# Editing a minibinder against a Deinococcus RES family NAD+ phosphorylase

Target, a RES family NAD+ phosphorylase from Deinococcus (possibly one domain of it): MIAYRLVHRLALQQRPNPLTSSGAKGRWNTSGVYVTYLAEHAALAALELLNYAGVYRNMSGYRLYRVEVDDALIQDADASVDVRVHEQTQAYGDAWVQSGRSLGLRVASITGPESFNLLLNQRHEAFPTLQAVDLGEYSFDSRVTALLTPPT

Starting minibinder, 67 residues: QKGKKISEKVEKKVKEFLEKMEAEGSINIDYKEVDLDDKTDQRRVLDILVDFGYFDLYEELYDEINQ

The target site includes a helix bearing Leu10, Ala11, Gln13 and Gln14, flanked by His8 and Arg15. Nearby lie loops carrying Ser22 to Lys25 and Ser31, and a patch around Tyr52 and Tyr56. The binder approaches mainly with its second and third helices.

All structures and outcomes here come from computation, not laboratory measurement. Each variant is made from and compared with the template, the best design so far. Edits always refer to the binder.

## 1. E19K and G53M

Binder Glu19, in helix 1, has no steady target contact, and loop residue Gly53 only grazes target Val55 and Tyr56. The variant is a better predicted binder and becomes the template. Lys19 also makes no lasting contact, whereas Met53 packs against target Tyr52, Tyr56 and Met59. Its flexible, nonpolar side chain plausibly suits this aromatic patch, though the two edits are not separated.

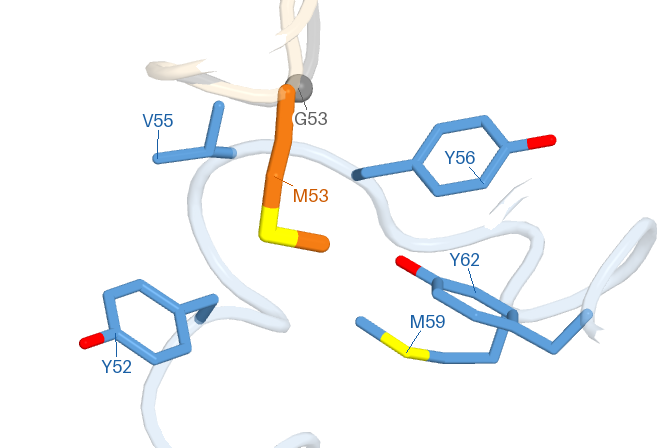
G53M beside target Tyr52, Tyr56 and Met59, with the old side chain gray, the new one orange and target residues blue. These views use one predicted model apiece and draw its polar contacts as dashes; only those that persist from model to model count as bonds in the text.

## 2. N28A and I48Y

Binder Asn28, in a loop, brushes target Ser31, while Ile48 in helix 2 has no stable contact. The pair is predicted to diminish binding greatly. Ala28 rests on target Ser31, Tyr48 skims target Ser22, and binder Phe52 gains target Ala24. However, binder Asp47 loses its hydrogen bond to target Gln14, and binder Val50 and Asp51 each lose some packing, suggesting that helix 2 sits less well.

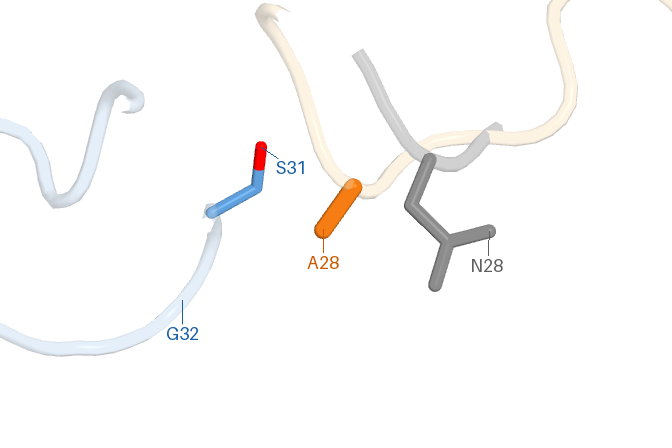
N28A with target Ser31 and Gly32.

## 3. D47P and F55I

Binder Asp47, in helix 2, hydrogen-bonds to target Gln14 and forms a salt bridge with target Arg15. Binder Phe55, in helix 3, packs against target His8, Leu10 and Tyr56. The result is a poorer predicted binder with a different pose. Pro47 holds no steady contact, and Ile55 lies against target Ser22. Proline removes the charge and may distort the helix, while isoleucine lacks the flat aromatic face.

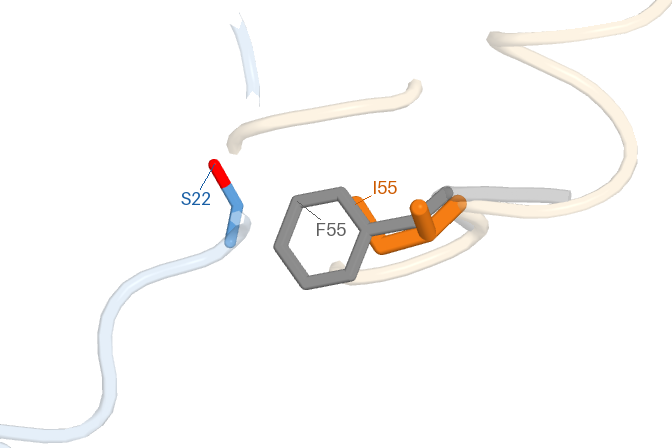
F55I with target Ser22, the template superposed on the variant's pose.

## 4. Y58L and Y62H

In helix 3, binder Tyr58 packs against target Leu10 and Gln14 and hydrogen-bonds to target Gln13 and Gln14. Binder Tyr62 leans on target Gln13. Predicted binding falls sharply, and no reliable pose emerges. Leucine cannot make side-chain hydrogen bonds and histidine offers a smaller ring, so either could loosen the hold on the glutamines.

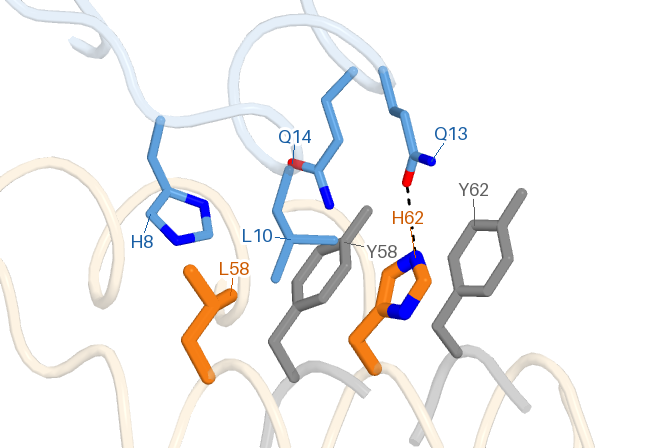
Y58L and Y62H with target Leu10, Gln13 and Gln14.

## 5. F55Y and Y58K

Binder Phe55 and Tyr58 share target Leu10, with the first also reaching target His8 and Tyr56, and the second target Gln13 and Gln14. This variant is a far poorer predicted binder and cannot be placed with confidence. Lysine may cover leucine less well than a ring does, but the added hydroxyl at position 55 could also contribute.

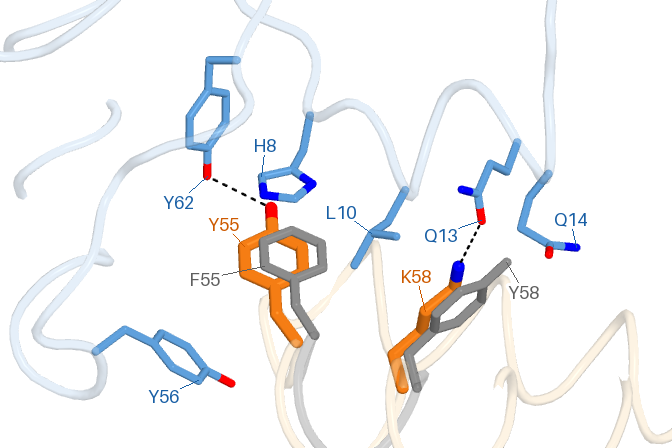
F55Y and Y58K with target His8, Leu10, Gln13 and Gln14.

## 6. N28Y and Y58P

Binder Asn28 lightly contacts target Ser31, and binder Tyr58 spans target Leu10, Gln13 and Gln14. Together the edits are predicted to diminish binding severely, leaving the pose uncertain. Proline removes both ring and hydroxyl and probably disturbs helix 3. The effect of the bulkier loop residue is unknown.

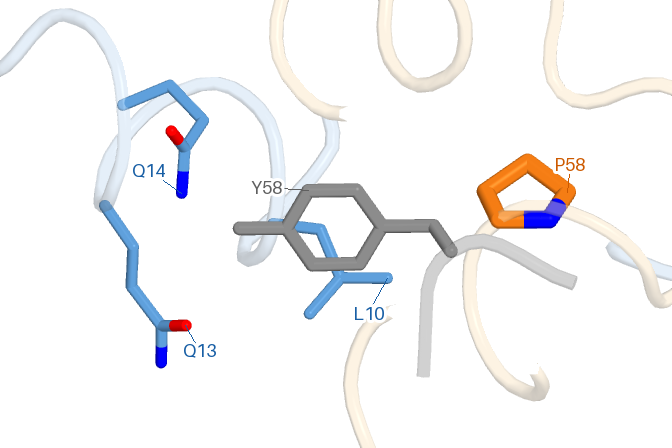
Y58P with target Leu10, Gln13 and Gln14.

## 7. L46S and Y58F

In the template, binder Leu46 of helix 2 only skims target Gln14, to which binder Tyr58 hydrogen-bonds. A much poorer predicted binder results, without a dependable pose. Phenylalanine keeps the ring, so the tyrosine hydroxyl may matter. Serine, being small and less favorable in helices, could also weaken the binder's fold.

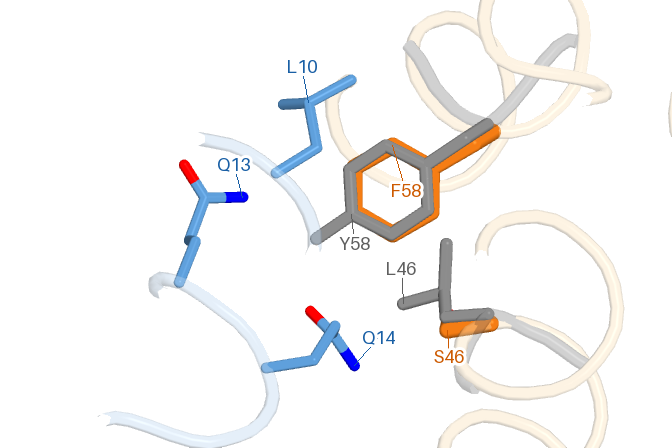
Y58F and L46S with target Leu10, Gln13 and Gln14.

## 8. L46A and F55Y

Binder Leu46 sits at the edge of target Gln14, and binder Phe55 lies on target His8, Leu10 and Tyr56. These edits are predicted to diminish binding. Ala46 still grazes target Gln14, and Tyr55 keeps target His8 and Leu10 but not Tyr56. That lost contact or the smaller side chain at position 46 may be responsible.

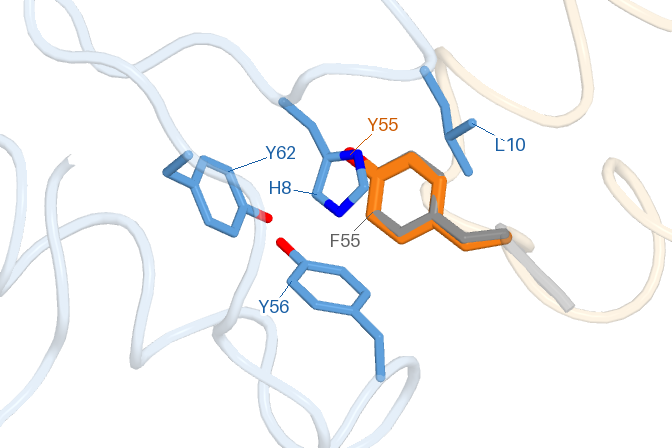
F55Y with target His8, Leu10, Tyr56 and Tyr62.

## 9. S26Y and D47N

Binder Ser26, in a loop, makes glancing contact with target Lys25, while binder Asp47 engages target Gln14 and Arg15. The predicted loss of binding is large, and no convincing pose is found. Asparagine resembles aspartate in shape but is neutral and cannot form the salt bridge. A tyrosine might also crowd the loop.

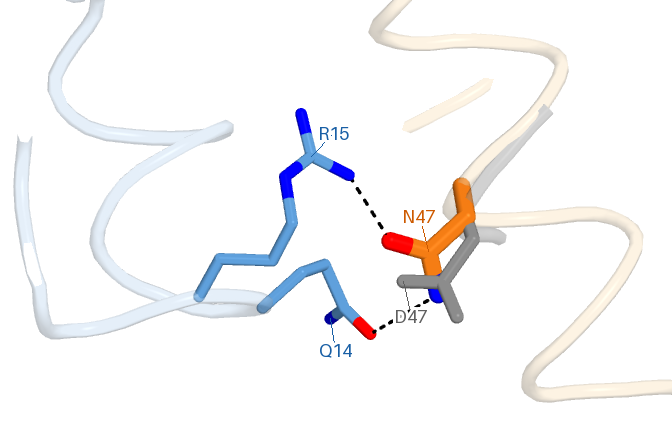
D47N with target Gln14 and Arg15.

## 10. R43D and M53G

Binder Arg43, in helix 2, hydrogen-bonds to the backbone of target Gln14, and binder Met53 covers target Tyr52, Tyr56 and Met59. The variant is a poorer predicted binder. Asp43 makes no steady contact, Gly53 merely brushes target Val55, and binder Phe55 loses target Tyr56. This fits a useful role for methionine, although the hydrogen bond disappears at the same time.

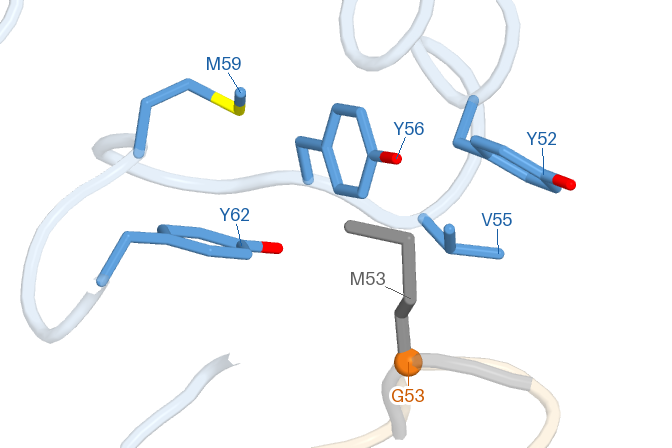
M53G with target Tyr52, Val55, Tyr56 and Met59.

## 11. L46Q and D51T

Binder Leu46 has marginal contact with target Gln14. Binder Asp51, also in helix 2, forms a salt bridge with target Arg15, hydrogen-bonds to target Ser22 and packs against target Ala24. The edits are predicted to diminish binding strongly, and the placement becomes unreliable. Losing one of the two carboxylates facing the arginine is a likely cause, though glutamine's share is unresolved.

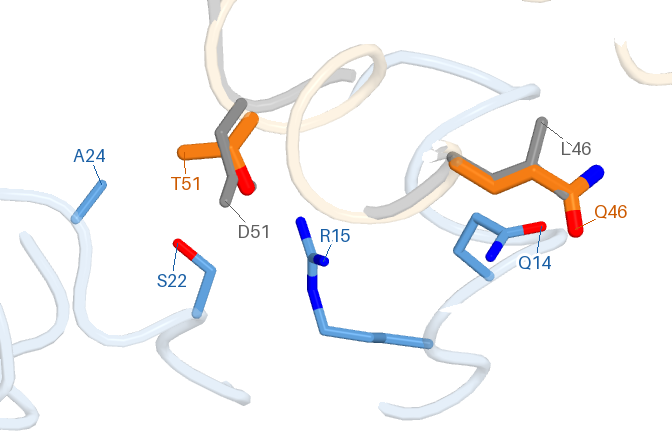
D51T and L46Q with target Gln14, Arg15, Ser22 and Ala24, the variant superposed on the template's pose.

## 12. D47N and V50A

Binder Asp47 pairs with target Gln14 and Arg15, and binder Val50, one turn along, nestles against target Leu10, Ala11 and Gln14. This is a far poorer predicted binder, with no trustworthy pose. The edits remove a charge and shrink a nonpolar side chain, probably weakening neighboring contacts together.

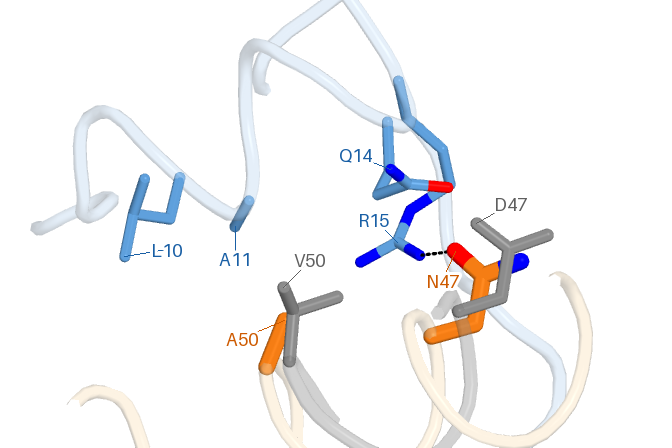
V50A and D47N with target Leu10, Ala11, Gln14 and Arg15.

## 13. G25A and R43T

Binder Gly25, in a loop, grazes target Lys25, and binder Arg43 bonds to the backbone of target Gln14. Predicted binding is essentially unchanged, and the template stays. Ala25 has no steady contact, and Thr43 only skims target Gln14. Binder residues 52 to 54 gain contacts with target Gly54 and Arg57, while binder Val50 and Asp51 lose some of theirs. Gains and losses may cancel, and arginine appears replaceable.

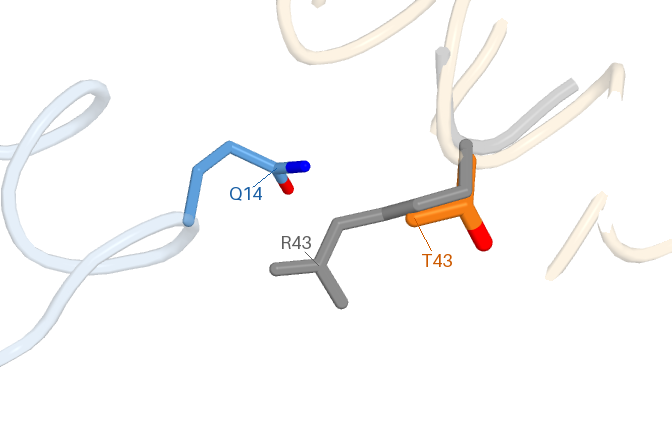
R43T with target Gln14.

## 14. L18I and I48Y

Neither binder Leu18, in helix 1, nor Ile48, in helix 2, contacts the target steadily. The combination is predicted to boost binding and is carried forward. Ile18 makes no lasting contact either, but Tyr48 packs against target Ser22 and Ala24. Binder residues 24 to 26 gain backbone hydrogen bonds with target Lys25 and Ser31, while binder Asp51, Tyr54 and Phe55 lose some packing.

A broad ring may suit this loop of small residues. Yet I48Y also appears in variant 2, so its value seems to depend on the accompanying edit.

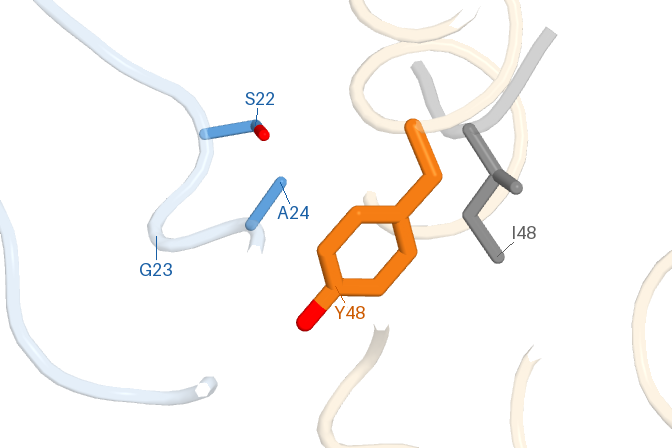
I48Y with target Ser22, Gly23 and Ala24.

## 15. R43L and D47N

Binder Arg43 bonds to the backbone of target Gln14. Binder Asp47 packs against and hydrogen-bonds to that glutamine, and forms its salt bridge with target Arg15. The variant is predicted to diminish binding substantially. Leu43 just brushes target Gln14, while Asn47 still packs there but offers target Arg15 only a hydrogen bond. Binder Tyr48 and Asp51 also lose contacts with target Ser22. All three D47N variants fare much worse, suggesting that the charge matters, though each carries a second edit.

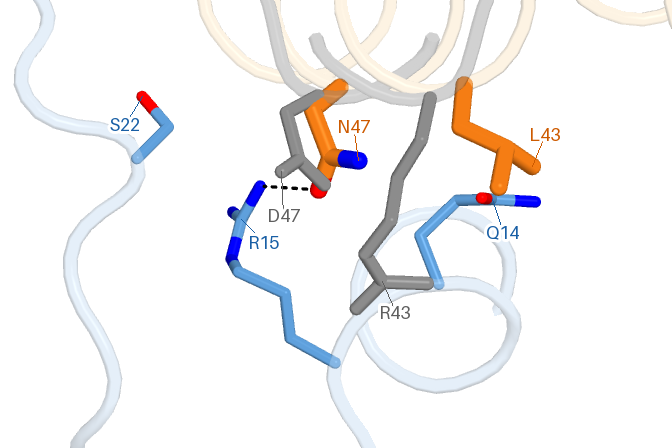
D47N and R43L with target Gln14, Arg15 and Ser22.

## 16. I27L and E59R

Binder Ile27, in a loop, makes a backbone hydrogen bond to target Ser31, and binder Glu59, in helix 3, rests on target Leu10. The outcome is a much poorer predicted binder whose pose is unresolved. Arginine may be repelled by target Arg9, the glutamate's salt-bridge partner in the starting design. Leucine could also reshape the loop.

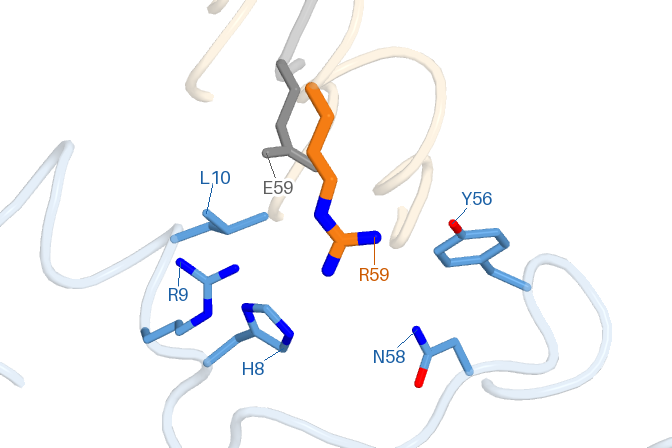
E59R with target His8, Arg9 and Leu10.

## 17. R43N and F55Y

Binder Arg43 reaches the backbone of target Gln14, and binder Phe55 now packs against target His8, Leu10 and Asn58. The edits are predicted to boost binding, and both are kept. Asn43 hydrogen-bonds to target Gln14, while Tyr55 retains target His8 and Leu10 and adds a hydrogen bond to target Tyr62. Binder Asp47 gains a backbone hydrogen bond with target Arg15 and packing against target Ser22.

The extra polar contacts plausibly explain the gain. Because F55Y also occurs in the poorer variants 5 and 8, any benefit from it appears to depend on context.

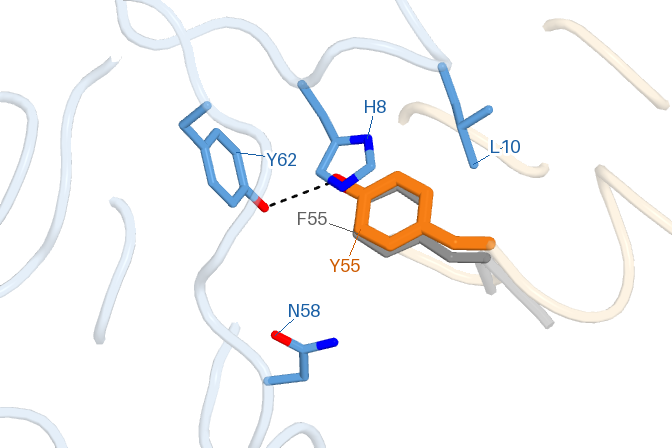
F55Y with target His8, Leu10, Asn58 and Tyr62.

## The final design

Variant 17 is the best overall, carrying L18I, E19K, R43N, I48Y, G53M and F55Y. It is a far better predicted binder than the starting design, and its interface is modelled with confidence.

Final sequence: QKGKKISEKVEKKVKEFIKKMEAEGSINIDYKEVDLDDKTDQNRVLDYLVDFMYYDLYEELYDEINQ

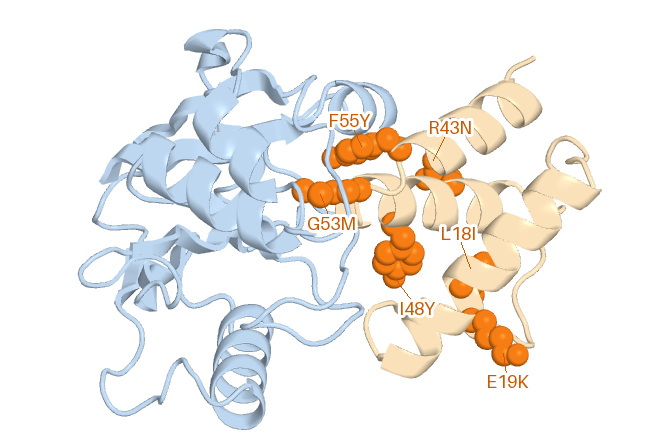
The final complex, with the target pale blue, the binder pale orange and side chains that differ from the start as orange spheres.

## What the target wants from a binder

Since every variant carries two edits, individual preferences are inferences. The predictions favor aspartates at binder positions 47 and 51 facing target Arg15, and tyrosine at 58 to cover target Leu10 while hydrogen-bonding to target Gln13 and Gln14. Nonpolar Val50 and an aromatic ring at 55 complete the binder's packing around that leucine.

At the margins, the predictions favor methionine at 53 against target Tyr52 and Tyr56. In the right context they also favor tyrosine at 48 along the target's Ser22 loop, tyrosine at 55 reaching target Tyr62, and asparagine at 43 beside target Gln14. Binder residues 24 to 27 add backbone hydrogen bonds with target Lys25 and Ser31. Contacts do not explain any contribution from binder Ile18 or Lys19.

The predictions argue against neutralizing either aspartate, replacing binder Tyr58 or putting proline in the contacting helices. More tentatively, they disfavor shrinking binder Val50, replacing binder Leu46 with a small or polar residue, and placing a positive charge at binder position 59, near target Arg9.